# Tuning a minibinder against a flavodoxin family protein

The target is a flavodoxin family protein from an uncultured Methanospirillum species.

Target sequence: MKITTICGSNRKKGATRGILEAFESGLKDAGIPGVKMKKYSLSDVHLEPCKGCLKCKKKGHCVIPDDFGKIAFRMIHSDLIVLGSPVYFSDVSSPVKALIDRTVSLWHTKQLKGKKVIFAAATMESGAEHTLETLKLWAHDHEMNVVSTIEGIGEEVKDALKSEKTTQGIKDSVDAFKATLPSET

Starting binder: QEELNREASRVVEELAAEHPEHADRLREYGELLKNGASDDQLEEIYLFAVRNGYAKLINVIVAYLQ

Backbone model:
Amino acid sequence: MKITTICGSNRKKGATRGILEAFESGLKDAGIPGVKMKKYSLSDVHLEPCKGCLKCKKKGHCVIPDDFGKIAFRMIHSDLIVLGSPVYFSDVSSPVKALIDRTVSLWHTKQLKGKKVIFAAATMESGAEHTLETLKLWAHDHEMNVVSTIEGIGEEVKDALKSEKTTQGIKDSVDAFKATLPSET
Amino acid sequence: QEELNREASRVVEELAAEHPEHADRLREYGELLKNGASDDQLEEIYLFAVRNGYAKLINVIVAYLQ
């Protein structure tokens, strides 16, 4: 079972990171055999914005020589992609926008079709609905399977994890993913 | 899998003929693919193909990943 988690915060610490870590911990405790996780923080990688050149249409890959190729490989190879973003002006962070724009290189030949995805949006009070809608529309365009979403409420990790909505959302998302797996008999 | 392994071998030999500077590495990658490449080996071959613009090899690797 191959899982890729992507934290879209501009900071290495904060509610987005904490929600993803709580999900990762819950997934490890879920009793799923052979779980392998690859974890990315977009603050640790170099991702140029998409230049709109469309060279990827003929080449089958993005020609910009940065860290996108590593993330693209993991998204294609994973059984589950988990993408978390803070809410900046009711939408995804700029690193998350750069990432999802660059996936046009994977779109032409539907390389993400059928991939399971979970989205997390971390907000101080509200605005997560529009952020999650951006991500759901992106998933729809790639014909991915949105398994669940998590809304994190709170500025800091500790505040977000005190919210019943957040902690229940994390648990429900682990259960939802587990429910997509074949039964063991 | 048998059909995908045949396609991988065909693409590798075509690229090796076109790019003699990479022929030995390409043939090694073809053997890894045929023998069930590990996740790390698949990533290495994918990133090699991306760096060199080997579109046919990229398509083969994506098929192994799906």

Every structure and outcome here is a computational prediction, not something measured at the bench.

## 1. Positions 39, 42, 62 and 65

Swapping the binder's D to E at position 39, L to V at 42, V to L at 62 and L to I at 65 severely compromises predicted affinity. In the parent, D39 pairs with target K2 and hydrogen-bonds to H77, while the other three cover target F73, I76, H77 and Q111. The swaps are chemically mild, yet no reliable binding mode emerges, and none can be blamed individually.

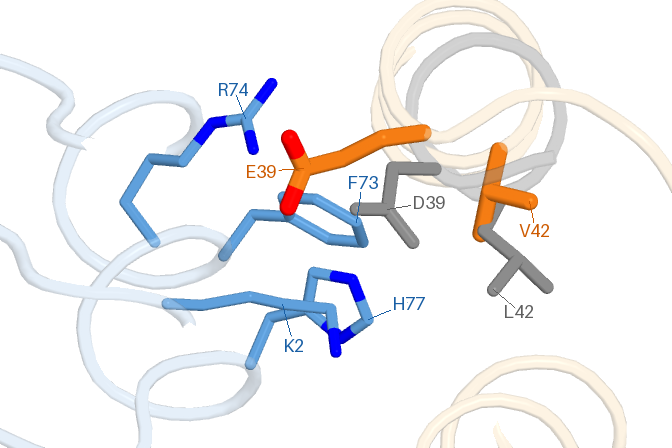
D to E at 39 and L to V at 42 near target K2, F73, R74 and H77, with old side chains gray, new ones orange and target residues blue. These views use one predicted model apiece and draw its polar contacts as dashes; a bond that most other predictions lack is treated as absent in the text.

## 2. Positions 39, 42, 43 and 55

All told, the variant with D to E at position 39, L to H at 42, E to R at 43 and A to G at 55 is predicted to bind far more weakly. Its placement is uncertain. The parent's E43 forms a salt bridge with target R74, so charge repulsion is one suspect among several.

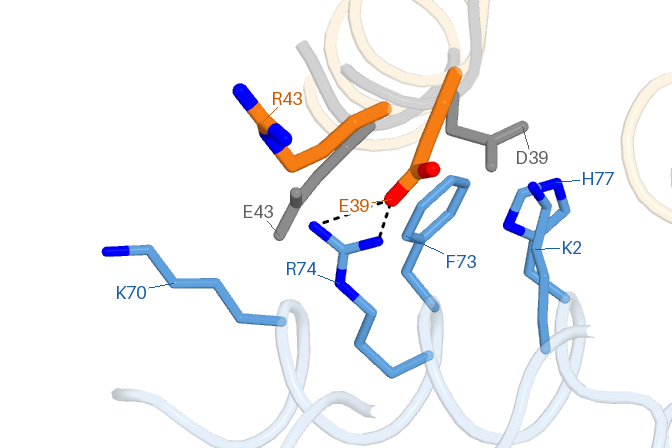
D to E at 39 and E to R at 43, with target K2, K70, F73, R74 and H77.

## 3. Position 39

Against the target, D to F at position 39 performs far worse than the parent in the prediction, with no dependable docking. A phenyl ring can replace neither the salt bridge to target K2 nor the hydrogen bond to H77, suggesting that this spot on helix 3 needs a small polar group.

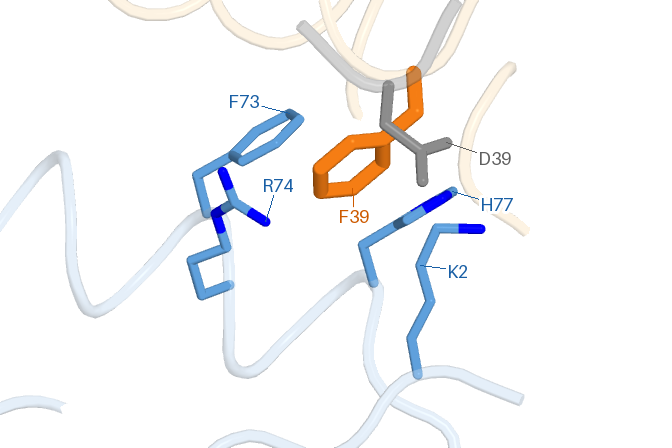
D to F at 39, with target K2, F73, R74 and H77.

## 4. Position 42

The L to K swap at position 42 spares predicted affinity. Lysine rests on target F73 as leucine does, probably using the hydrocarbon part of its side chain. The starting design remains the parent.

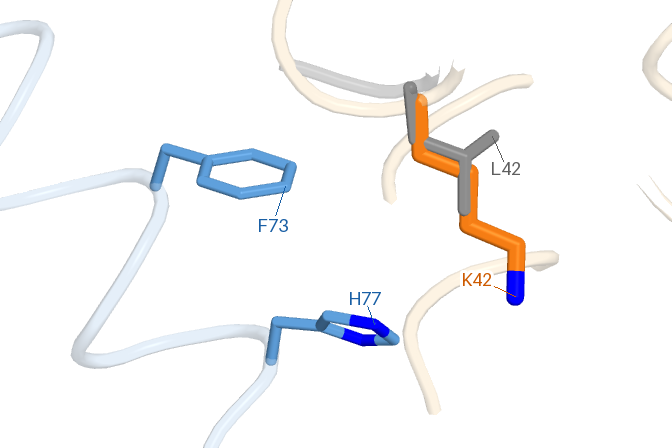
L to K at 42, with target F73 and H77.

## 5. Position 65

Overall, L to E at position 65 is expected to bind about as well as the parent, and is not kept. Leucine, near the end of helix 4, lies against target F73, I76 and H77, whereas glutamate finds no lasting partner. Binder I61 picks up F73 and a backbone hydrogen bond to H77, which may compensate.

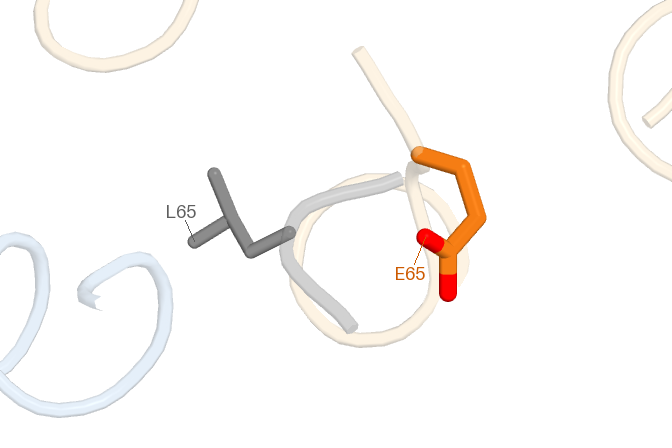
L to E at 65, with the old binder laid onto the new pose and no target residue close enough to draw.

## 6. Position 53

In the model, G to D at position 53 outperforms the parent. Glycine, in the loop between helices 3 and 4, only grazes target H61. Aspartate hydrogen-bonds to that histidine and forms a salt bridge with target K59, likely turning a nearly idle position into an anchor. This variant becomes the parent.

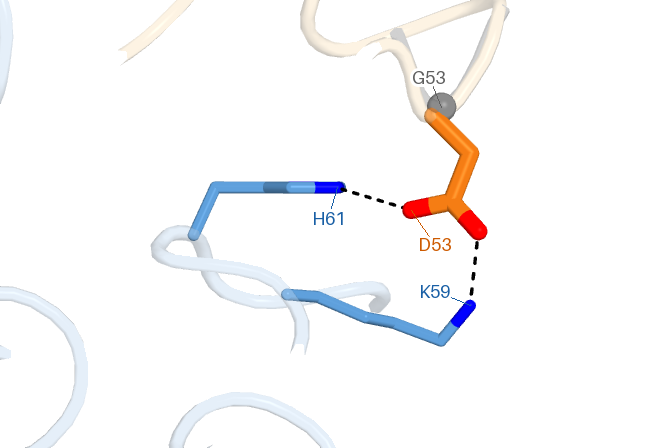
G to D at 53, with target K59 and H61.

## 7. Position 65

The L to S swap at position 65 boosts predicted affinity and carries forward. Serine gives up target F73 but stays against I76 and H77, and hydrogen-bonds to the latter. Binder I61 covers F73 instead, so the gain may come from adding a polar contact without leaving the ring bare.

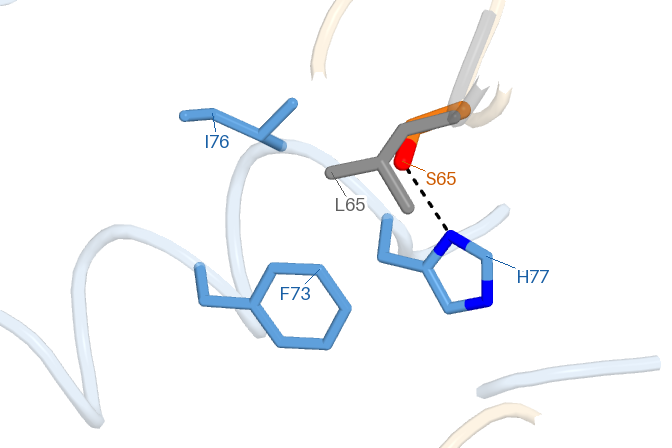
L to S at 65, with target F73, I76 and H77.

## 8. Positions 55, 58, 61 and 65

Taken together, A to P at position 55, I to V at 58, I to M at 61 and S to L at 65 give stronger predicted binding. P55 sits against target K59, which alanine hardly reaches, and V58 keeps the contact with target H61. M61 leaves target F73, but the restored L65 covers it and hydrogen-bonds to H77 through its backbone. No swap earns the credit alone, and all four enter the parent.

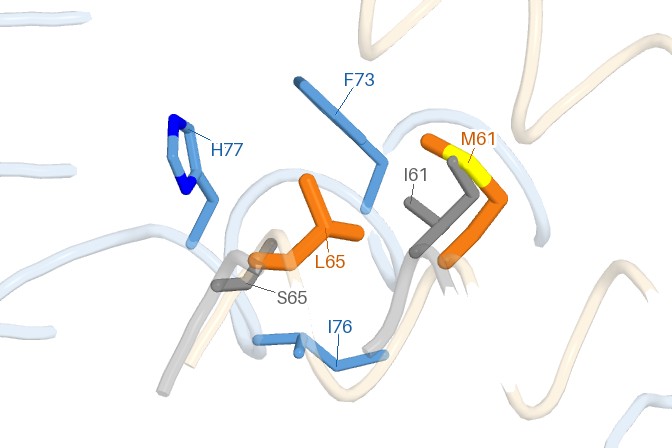
S to L at 65 and I to M at 61, with target F73, I76 and H77.

## 9. Position 46

Y to L at position 46 fares far worse than the parent in the prediction, and no convincing complex forms. The tyrosine on helix 3 spans target F73 and I76. Leucine is hydrophobic too, but presumably lacks the reach and flat face this patch needs.

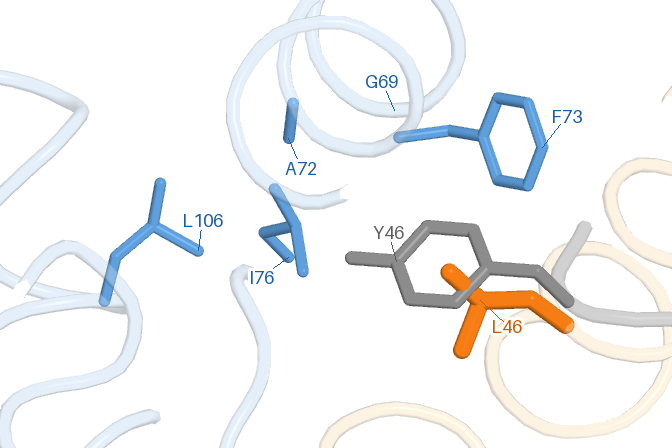
Y to L at 46, with target G69, A72, F73, I76 and L106.

## 10. Positions 42, 43, 50 and 58

Swapping L to N at position 42, E to N at 43, V to T at 50 and V to Y at 58 sharply cuts predicted affinity. The binder has no trustworthy placement. Lost nonpolar contact with target F73, the missing charge opposite R74, or altered packing around H61 could each contribute.

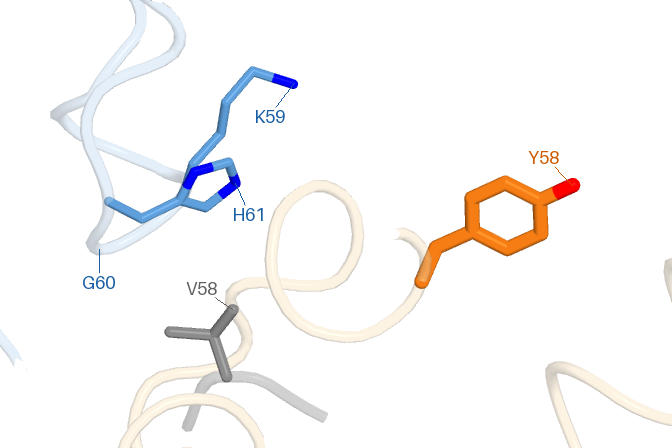
V to Y at 58, with the variant laid onto the earlier design's pose beside target K59, G60 and H61.

## 11. Positions 42, 50, 53 and 58

All told, the variant with L to K at position 42, V to A at 50, D to G at 53 and V to I at 58 is modelled to bind far more weakly. K42 and A50 keep their target partners, while I58 shifts from target H61 to G60. G53 forfeits the salt bridge to K59 and the hydrogen bond to H61. Undoing variant 6 plausibly matters, though it may not explain the whole drop.

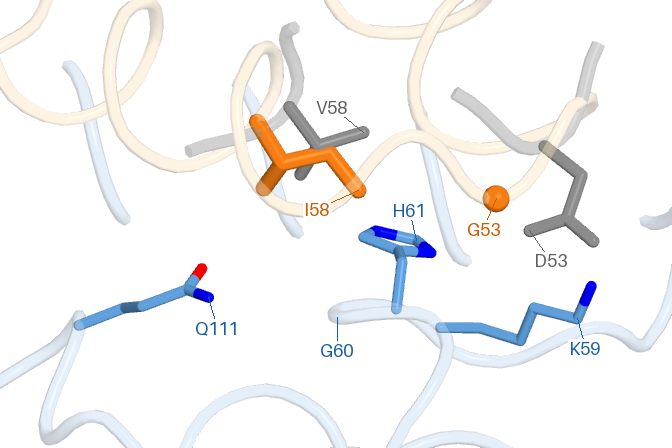
V to I at 58 and D to G at 53, with target K59, G60, H61 and Q111.

## 12. Position 58

V to S at position 58 performs on par with the parent in the model. Serine still touches target H61 and adds a hydrogen bond, while binder D53 loses its packing against that ring. The trade may simply be even, and valine stays.

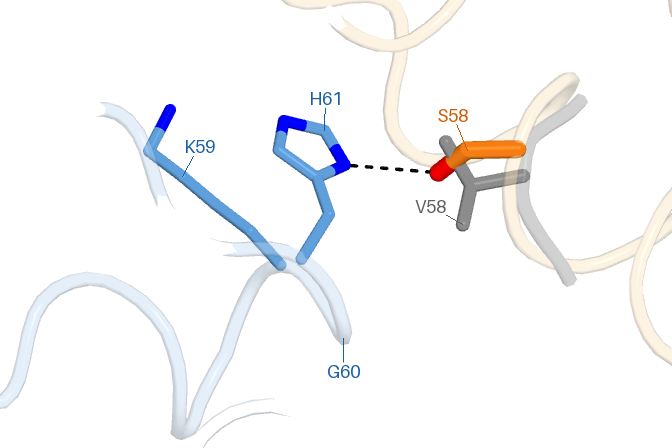
V to S at 58, with target K59, G60 and H61.

## 13. Position 66

The Q to N swap at position 66 leaves predicted affinity about the same and is not adopted. The shorter amide loses the hydrogen bond to the backbone of target Q111 and only brushes nearby residues. That bond from the binder's tail appears dispensable.

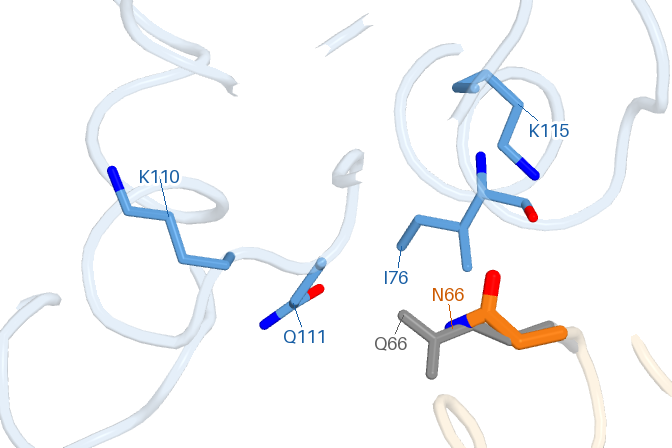
Q to N at 66, with target I76, K110, Q111 and K115.

## 14. Positions 50, 62, 65 and 66

Together, V to I at position 50, V to I at 62, L to P at 65 and Q to K at 66 give much weaker predicted binding. Both isoleucines keep their contacts, but P65 comes away from target F73, I76 and H77, and K66 moves beside target K2. Proline may disturb the end of the helix, and the paired positive charges may repel, but neither effect is isolated.

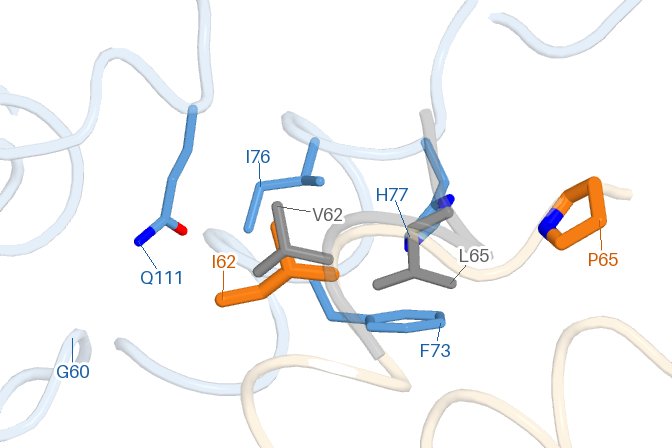
V to I at 62 and L to P at 65, with target G60, F73, I76, H77 and Q111.

## 15. Position 65

Against the target, L to D at position 65 is predicted to do worse than the parent. Like glutamate in variant 5, aspartate holds no stable contact, and binder D39 loses its hydrogen bond to target H77. This time binder position 61 does not take over target F73, which may explain the different outcome, although both the acid and the parent differ.

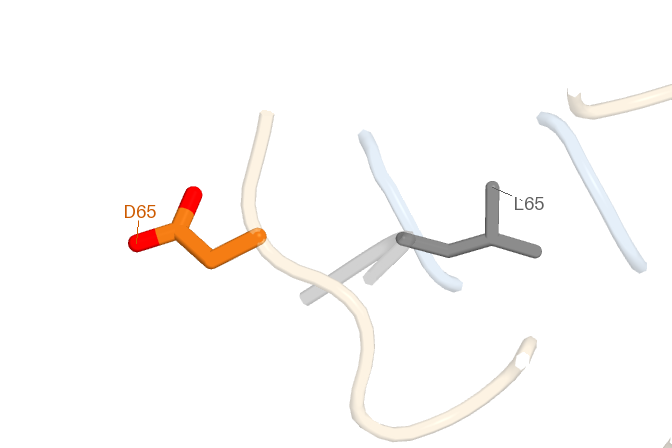
L to D at 65, with the old binder laid onto the new pose and no target residue close enough to draw.

## 16. Position 43

The E to H swap at position 43 greatly reduces predicted affinity. Histidine still lies against target F73, but the salt bridge to R74 is gone. With the packing preserved, negative charge looks like glutamate's key contribution.

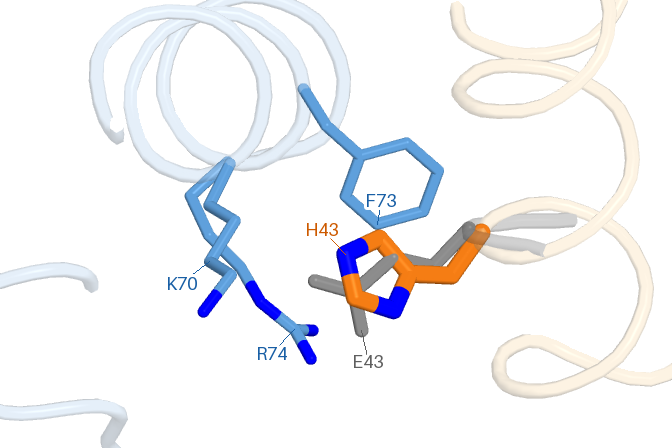
E to H at 43, with target K70, F73 and R74.

## What this target wants

The best design is variant 8, which has a confidently modelled interface and is predicted to bind far better than the start. It carries G to D at position 53, A to P at 55, I to V at 58 and I to M at 61.

Final binder: QEELNREASRVVEELAAEHPEHADRLREYGELLKNGASDDQLEEIYLFAVRNDYPKLVNVMVAYLQ

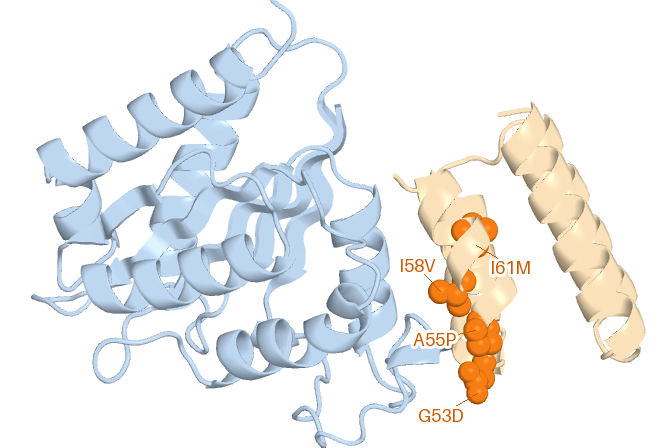
The final complex, with the target pale blue, the binder pale orange and side chains that differ from the start as orange spheres.

The predictions favor a nonpolar center flanked by acids. On the binder, keep the aromatic Y46 over target F73 and I76, with D39 by target K2 and H77, E43 opposite R74, and D53 engaging K59 and H61. Binder L47, V50, P55 and V62 add packing, though none is tested alone.

There is more freedom at binder position 42 (L or K), 58 (V or S) and 66 (Q or N). Position 65 suits leucine, or serine with I61 covering target F73, while acids there bring no predicted gain. Avoid removing the three anchoring acids or trading Y46 for a smaller aliphatic residue, and be wary of changing several interface positions at once, even conservatively.